# An antibody Fv against 50S ribosomal protein L17

The target, bacterial 50S ribosomal protein L17: MKHRNGNKKLNLPTDQRLALIKQLVRNLVSNKSIKTTSARAKQASQFAEKLITIAKNDTVVNRRHAFKLINNKEFVKLLFNIASSYKERDGGYTRIIKCGLRKGDSAEMSMLELV

The starting Fv, numbered sequentially along each chain: VH: QVQLVQSGAEVKKPGSSVKVSCKASGGIFYFFALGWVRQAPGQGLEWVGSVIPFSGTKNYARKFQGRVTITADKSSNIAYMELTSLRFEDTAVYYCARVIVEVLDPGTPYPVNLENVWGQGTTVTVSS VL: QSALTQPPSASGSPGQSVTISCTGTYNDIGGDNSFSWYQQHAGKVPKLMIFEDSQRPSGVPDRFSGSKSGNTASLTVSGLQAEDEADYYCSSADYSQNIIVFGGGTKLTVL

The predicted pose of the binder on its target:
């Protein structure tokens, strides 16, 4: 298992780190909740909230902006569909629930969920 | 509230195939990760497999590799489990259920538990 | 043979507490993993009672509790009631296959 990347500071090249965060956000939005390390959950939460803020107002400009950030047309359609439920909310679209330590590498684990 | 509705019971002969469907309805259009679990008469629960949305990652139990194909049609929100080369021991109730996914590295999400969104089950009977 | 070992049966009288154990038999199962517990009444779909070793989904009474020590998980049902009579399955991830595995099940009888 690749446990060494579970700390707060991701030790990957910048493009690999961004790809991981994008994967986390795609899984978060499609599954509504995912399990990951606490450090990754915090980073994915920040990116997911940025995407939801963009997607709350469904315009051509905002769809292009979301596509530029996530580069997946199918996901952008999903994102804008779910973001409509957050129109009356000003932030706080995700939550992180601590799950304890993974014994092998002691990585702190969390559930990351859409509210 | 999301509900999972499965296709009806099937009676099949040994050596044939079965394709069970699972339709998600009643909620926001989501591409949920779905797991397939079976239960033979009088027996316990057994994992068959899953396919994770967007990544396409397949998590099939070893005993079914080569015989099972799990797919999803995102436009209709229907998942399918096809099991080929049926044997008498494949007689079981087959369930689809929503899974929680763990994501640690790019390209390798996997299921960690089932949630309380289950299909009603599809009985597959393999009989001569 | 399941990779998670449960006793085949357990019993108790109404009002008592019963504990069902679940032990992983491989390092890839149970040790670093969280455990879940499912309740299944005859002819019904399974219901998640415990996840992440000790968390209860909404609607599960707090008389159901879970814990873990090493590679052994425990489900405790306190204040036993007649409707608690069911089959109980533990589960955990199997990292060698990246799948979910289940214990063989425990039939809980309320005397």
């Amino acid at each position: 298992m690749k446990h060494r990347n579970g700390n707060k500071k991701l030790n990957l090249p910048t493009d690999q780190r961004l790809a991981l965060i994008k994967q986390l956000v795609r899984n978060l939005v499609s599954n509504k909740s995912i399990k990951t390390t606490s450090a990754r959950a915090k980073q994915a939460s920040q990116f997911a909230e940025k995407l939801i803020t963009i997607a709350k107002n469904d315009t051509v400009v905002n769809r292009r902006h979301a596509f530029k950030l996530i580069n997946n047309k199918e996901f952008v359609k999903l994102l804008f569909n779910i973001a409509s439920s957050y129109k009356e909310r000003d932030g706080g679209y995700t939550r992180i629930i601590k799950c304890g330590l993974r014994k092998g590498d002691s990585a702190e684990m969390s559930m990351l969920e859409l509210v | 509230q999301v509900q999972l509705v499965q296709s009806g019971a099937e009676v099949k002969k040994p050596g044939s195939s079965v394709k069970v469907s699972c339709k998600a309805s009643g909620g926001i259009f989501y591409f949920f990760a779905l797991g397939w679990v079976r239960q033979a008469p009088g027996q316990g629960l057994e994992w068959v497999g899953s396919v994770i949305p967007f990544s396409g990652t397949k998590n099939y139990a070893r005993k079914f590799q080569g015989r099972v194909t799990i797919t999803a049609d995102k436009s209709s929100n229907i998942a399918y489990m096809e099991l080929t080369s049926l044997r008498f021991e494949d007689t079981a109730v087959y369930y689809c259920a929503r899974v929680i996914v763990e994501v640690l590295d790019p390209g390798t999400p996997y299921p960690v538990n089932l949630e309380n969104v289950w299909g009603q089950g599809t009985t597959v009977t393999v009989s001569s | 043979q399941s990779a998670l070992t449960q006793p085949p049966s357990a019993s108790g009288s109404p009002g008592q507490s019963v504990t069902i154990s679940c032990t992983g038999t491989y390092n890839d199962i149970g040790g670093d993993n969280s455990f879940s517990w499912y309740q299944q009444h005859a002819g019904k779909v399974p219901k998640l009672m415990i996840f992440e070793d000790s968390q209860r989904p909404s609607g599960v009474p707090d008389r159901f509790s879970g814990s873990k020590s090493g590679n052994t998980a425990s489900l405790t049902v306190s204040g036993l009631q007649a409707e608690d009579e069911a089959d109980y399955y533990c589960s955990s991830a199997d990292y060698s296959q990246n799948i979910i595995v289940f214990g063989g099940g425990t039939k809980l009888t309320v005397l």

All structures and outcomes described here were computed, and none was measured.

## The heavy-chain loops and the target's helices

Round 1 swapped heavy Phe29 to Gln, Tyr30 to Trp and Pro106 to Leu, and light Asn98 to Gly. The heavy residues had respectively grazed target Leu78 and Asn81, rested on Lys32 and rested on Leu20; the light residue had no stable contact. The ranking held level, so the starting Fv remained the working design. The tryptophan added packing on target Ile82 and Leu114, perhaps offset by looser contacts at heavy 103 and 106.

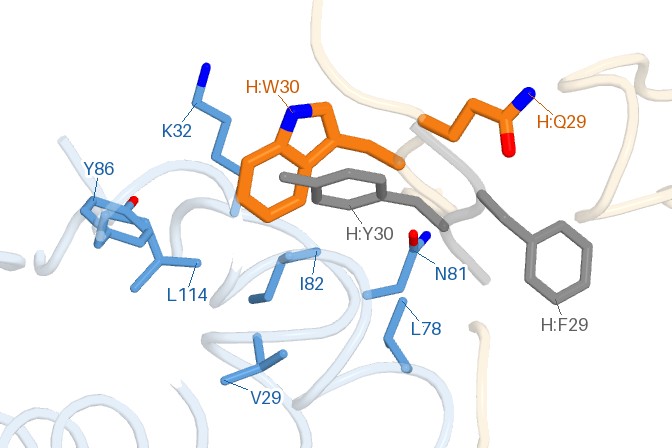
Heavy Tyr30 to Trp and Phe29 to Gln near target Lys32, Ile82 and Leu114, with old side chains gray, new ones orange and target residues blue. Each close-up shows one of several predicted models, with close polar atoms joined by dashes; only those that persist from model to model count as bonds in the text.

Round 2 changed heavy Pro53 to Ser, Ile100 to Val and Leu104 to Tyr. The isoleucine had lain against target Met111, while the proline skimmed the helix around target Ser30 and the leucine brushed target Thr36, Arg40 and their neighbors. The variant ranked worse and was dropped. It could not be placed reliably on the target, leaving the cause unclear.

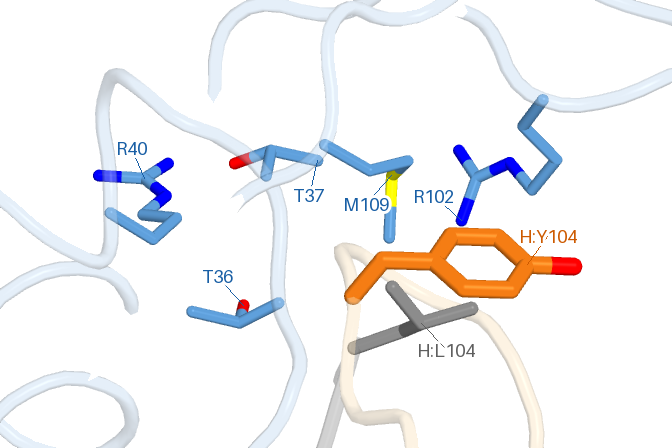
Heavy Leu104 to Tyr beside target Thr36, Arg40, Arg102 and Met109.

Round 3 made one swap in CDR-H3, heavy Val103 to Ile. The valine had nestled among target Gln23, Leu24 and Asn27, its backbone hydrogen-bonded to Lys35 and Thr36. Predicted affinity rose, and this became the working design. Isoleucine kept those contacts, and others appeared, including heavy Glu102 against target Met109. Its extra carbon probably filled the space beside the helix without disturbing the backbone pairing.

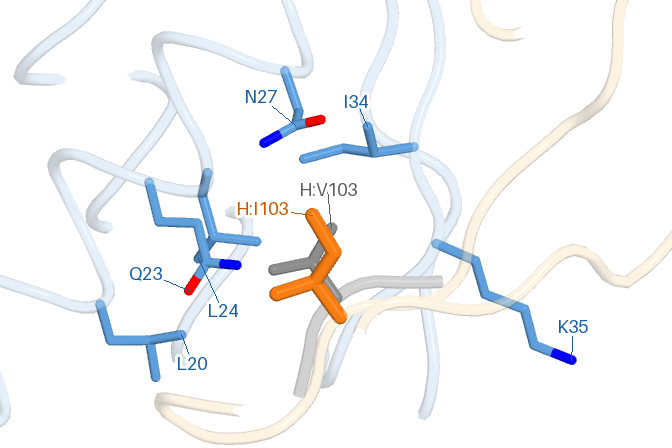
Heavy Val103 to Ile among target Gln23, Leu24, Asn27 and Lys35.

In round 4 the swap was heavy Arg98 to Gly, where the arginine had donated a hydrogen bond to the backbone of target Asn31. The calculation disfavored it, and arginine stayed. Glycine made no lasting contact, and the backbone of heavy Val99 also lost its bond to target Asn31. The arginine may have both held the target and steadied the base of CDR-H3.

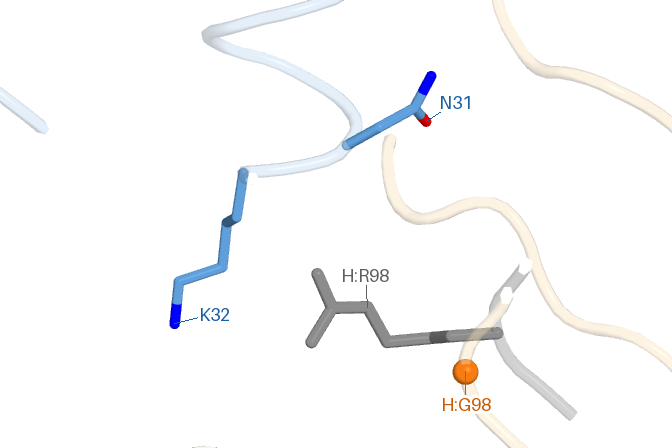
Heavy Arg98 to Gly beside target Asn31 and Lys32.

Round 5 combined heavy Ala33 to Val, Leu104 to Asp and Pro109 to Ile. The alanine's backbone had bonded to target Asn31, the leucine had leaned on target Thr36 and Met109, and the proline had grazed target Gln23. The design ranked better, and all three were kept. The valine retained the backbone bond, while the other two made only faint contacts and the Fv shifted on the target. An acid near target Arg102 may have helped, although no salt bridge was evident.

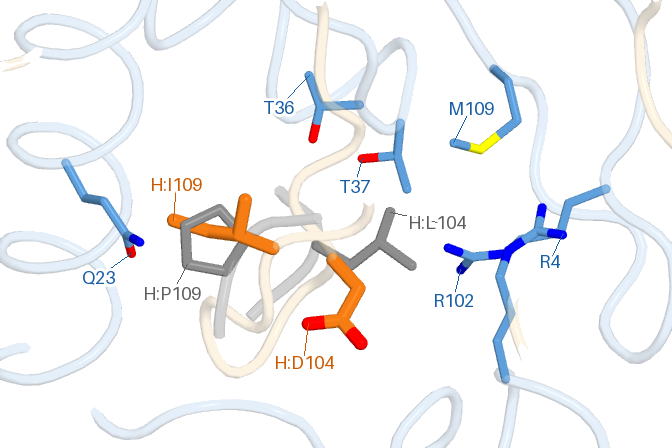
Heavy Leu104 to Asp and Pro109 to Ile with target Gln23, Thr36, Arg102 and Met109.

Round 6 paired heavy Ile28 to Val with light Asp32 to Asn. The old residues had sat against target Leu78 and Lys103, respectively. The calculation favored the pair, which joined the working design. Valine still met target Leu78, while asparagine only brushed target Lys103. These contacts did not explain the gain.

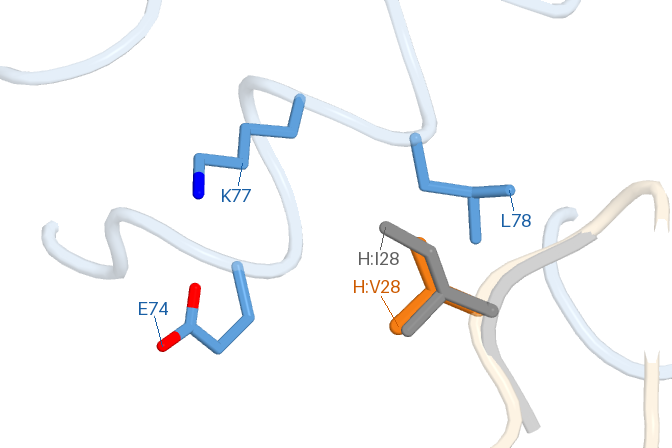
Heavy Ile28 to Val near target Glu74, Lys77 and Leu78.

## Around the strand bearing target Lys35

Round 7 tried heavy Val101 to Gln, at a residue paired backbone to backbone with target Lys35. Predicted affinity fell, and the working design kept valine. The pairing survived, but heavy Phe31 lost its backbone bond to target Asn31, and packing on target Ser33 and Ile97 was lost. In this setting, the longer side chain seemed to unsettle other contacts while gaining none of its own.

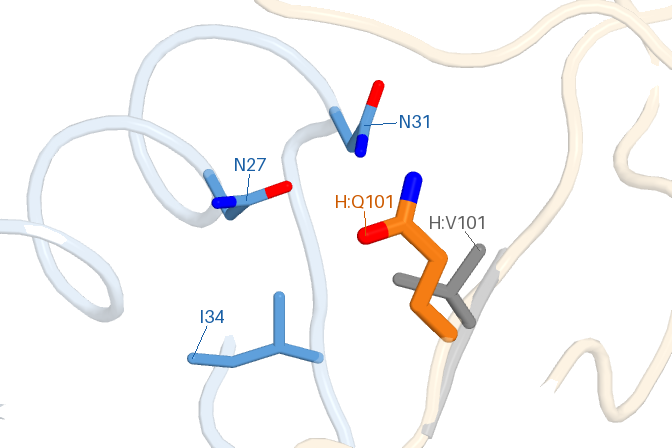
Heavy Val101 to Gln beside target Asn27, Asn31 and Ile34.

Round 8 swapped heavy Tyr30 to Glu, Phe54 to Met and Val112 to Ile, and light Ser54 to Asn. The tyrosine had rested on target Glu74 and the phenylalanine had grazed target Asn72; the others had no regular partner. This set ranked better and was carried forward. Heavy Ile112 now reached target Lys35 and Met111, while the other new residues made little or no contact. Its nonpolar packing was a plausible contributor, though no swap was tested alone.

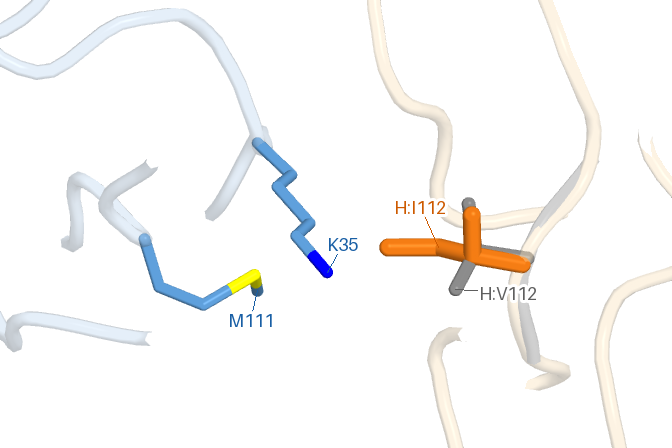
Heavy Val112 to Ile with target Lys35 and Met111.

Round 9 changed heavy Ile103 to Trp, at the site lined by target Gln23, Leu24 and Asn27. The swap was disfavored and set aside. Tryptophan kept the old contacts and reached target Leu20, and heavy Asp104 formed a salt bridge with target Arg102. However, the backbone of heavy Gly107 lost its bond to target Gln23, suggesting that the large ring displaced part of the loop.

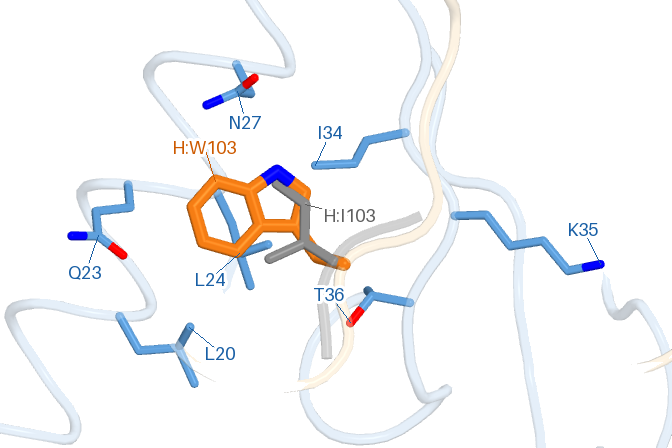
Heavy Ile103 to Trp among target Leu20, Gln23, Leu24 and Asn27.

## CDR-L1 and the region of target Arg102

Round 10 brought heavy Gly27 to Ile and Glu115 to Gln, with light Asn32 to Gln and Asn33 to Gln. The heavy residues had skimmed target Leu78 and Asn31; of the light pair, only Asn32 had been engaged, bonding to the backbone of target Leu101. Predicted affinity was essentially unchanged, and the working design stood. Light Gln32 traded that bond for packing on target Arg102, and gains and losses elsewhere apparently balanced.

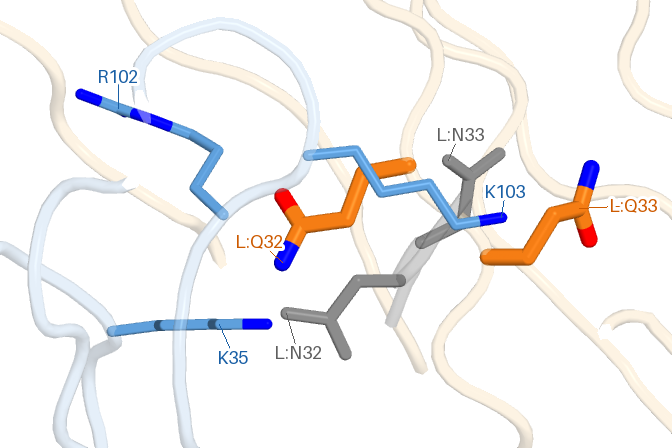
Light Asn32 to Gln and Asn33 to Gln near target Lys35, Arg102 and Lys103, with the old binder overlaid on the new pose.

Round 11 tested light Asn33 to Leu, at a position with no persistent target contact. It ranked about the same and was not kept. Leucine found no partner either, and light Tyr26 slipped off target Lys103. As with glutamine, this side chain seemed to matter little.

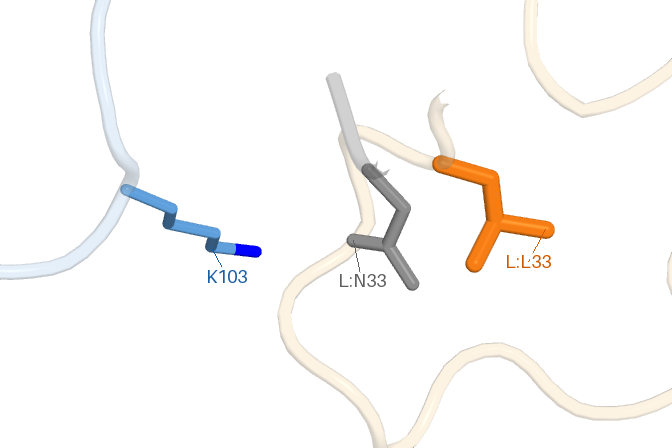
Light Asn33 to Leu with target Lys103.

Round 12 swapped heavy Val28 to Met, heavy Asp104 to Gly and light Asn32 to Ser. The valine had lain against target Glu74 and Leu78, the aspartate had brushed target Leu20 and Arg102, and the asparagine had bonded to the backbone of target Leu101. The result ranked worse and was discarded. Methionine kept the same partners, glycine's backbone bonded to target Arg40, and serine touched target Leu101 without the hydrogen bond. Target Arg102 also switched its salt bridge from heavy Glu102 to heavy Asp105, so a rearranged CDR-H3 may have contributed.

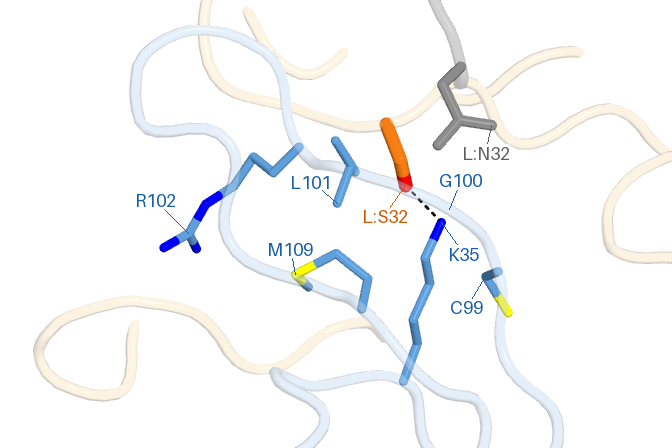
Light Asn32 to Ser near target Gly100, Leu101 and Arg102.

## CDR-H1, CDR-H3 and the patch under CDR-L2

Round 13 changed heavy Phe31, Ile100 and Ile103 each to Leu, and light Ser34 to Asn. Heavy Phe31 had pressed against target Arg26, Asn72 and Phe75, and heavy Ile103 against target Gln23, Leu24 and Asn27; the others had made only glancing contact. Predicted affinity fell sharply, and nothing was kept. No dependable binding arrangement emerged. Reshaping two well-packed side chains at once was a possible cause, but no single swap could be blamed.

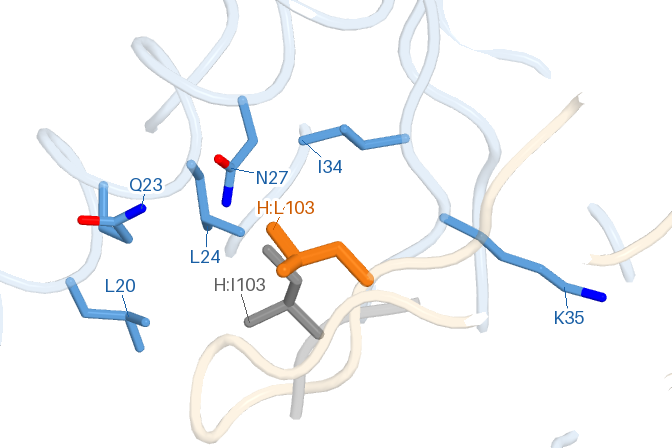
Heavy Ile103 to Leu among target Gln23, Leu24, Asn27 and Ile34.

Round 14 combined heavy Leu34 to Ile, heavy Val101 to Gln and light Gln55 to Leu. Beforehand, heavy Leu34 had no stable contact, heavy Val101 paired with the backbone of target Lys35, and light Gln55 rested on target Ile97. The calculation favored this set, and it became the working design.

Heavy Gln101 kept the pairing and, unlike in round 7, also lay against target Asn27 and hydrogen-bonded to it. Light Leu55 gave target Ile97 a nonpolar partner, while heavy Ile34 stayed unengaged. Heavy Phe31 spread onto target Asn27 and Ser30, and heavy Asp104 formed a salt bridge with target Arg102. The glutamine's value may have depended on its surroundings, or the accompanying swaps may have outweighed its cost.

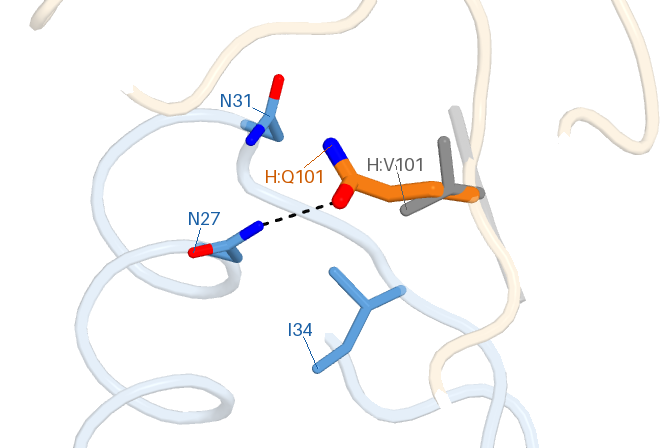
Heavy Val101 to Gln with target Asn27, Asn31 and Ile34.

Round 15 swapped heavy Gly27 to Lys, heavy Phe32 to Asp and light Leu55 to Thr. The glycine had grazed target Leu78, and the other two had sat on target Ser30 and Ile97. The variant ranked far worse and was dropped. The lysine lay close to the like charge of target Lys32, aspartate only skimmed the helix, and threonine lost its hold on target Ile97. Heavy Val28 also came away, so repulsion and lost packing probably acted together.

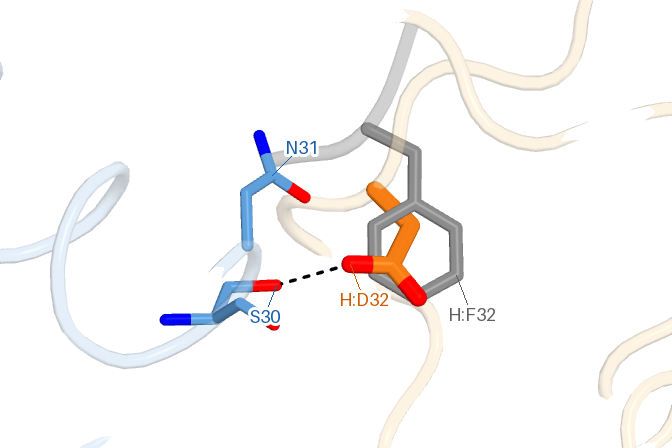
Heavy Phe32 to Asp beside target Ser30 and Asn31.

Round 16 paired heavy Gly27 to Asp with heavy Ile112 to Tyr. The glycine had lightly touched target Leu78, and the isoleucine had leaned on target Lys35. The calculation strongly disfavored the pair, and neither was retained. Aspartate grazed target Asn81 and tyrosine covered target Lys35 and Met111, but heavy Val28 and Phe31 lost part of their packing. Replacing the flexible glycine or adding the bulky ring may have displaced CDR-H1.

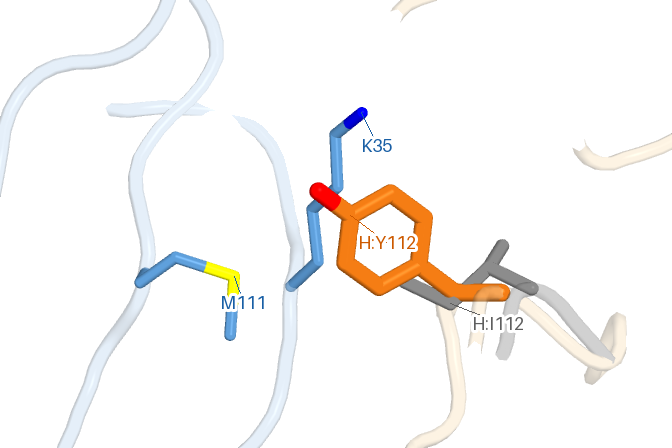
Heavy Ile112 to Tyr with target Lys35 and Met111.

Round 17 changed heavy Pro106 to Asp, light Leu55 to Met and light Gln97 to Arg. The proline had brushed target Leu12 and Leu20, the leucine had rested on target Ile97, and the glutamine had no regular partner. The ranking scarcely moved, leaving the working design in place. Methionine reached both Ile97 and Cys99 of the target, while the other two were unengaged. Any benefit may have been cancelled by the loss of the salt bridges to target Arg102.

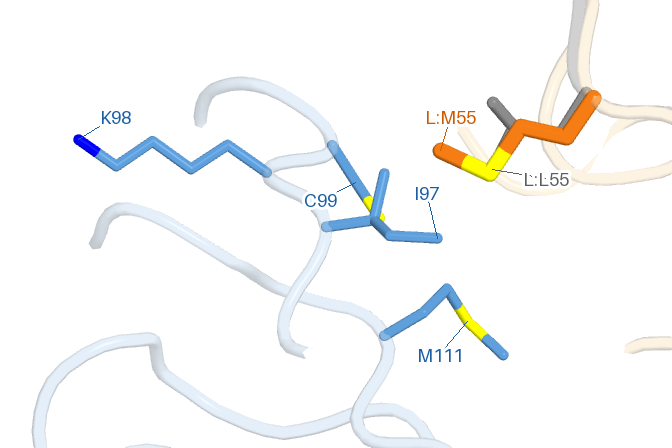
Light Leu55 to Met near target Ile97, Cys99 and Met111.

## The interface as a whole

The best design came from round 14 and ranked far better than the start, with a confidently predicted interface. It carried the swaps of rounds 3, 5, 6, 8 and 14.

Its sequence: VH: QVQLVQSGAEVKKPGSSVKVSCKASGGVFEFFVIGWVRQAPGQGLEWVGSVIPMSGTKNYARKFQGRVTITADKSSNIAYMELTSLRFEDTAVYYCARVIQEIDDPGTIYPINLENVWGQGTTVTVSS VL: QSALTQPPSASGSPGQSVTISCTGTYNDIGGNNSFSWYQQHAGKVPKLMIFEDNLRPSGVPDRFSGSKSGNTASLTVSGLQAEDEADYYCSSADYSQNIIVFGGGTKLTVL

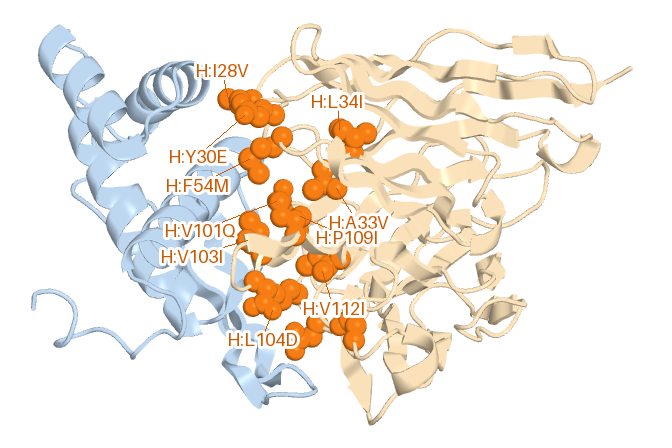
The whole final complex, with the target pale blue, the binder pale orange and side chains that differ from the start as orange spheres.

The predictions favored a CDR-H3 paired with the backbone of target Lys35 through heavy 101 and 103. Isoleucine suited heavy 103 better than the smaller valine or larger tryptophan. Arginine at heavy 98 anchored the loop near target Asn31, and glutamine at heavy 101 was favored only in a combination where it reached target Asn27. Acids met the target's basic residues: heavy Glu102 and Asp104 at Arg102, heavy Asp105 at Arg40, and light Glu52 at Lys35.

Around this core, the favored design used nonpolar packing: heavy Val28 on target Leu78, aromatic heavy Phe31 and Phe32 on the helical face, heavy Ile112 along target Lys35, and light Leu55 on target Ile97. The calculations argued against glycine at heavy 98 and excess bulk at heavy 103. Less certainly, because the swaps came in groups, they also argued against charge at heavy 27, tyrosine at heavy 112 and loss of the aromatic ring at heavy 31 or 32.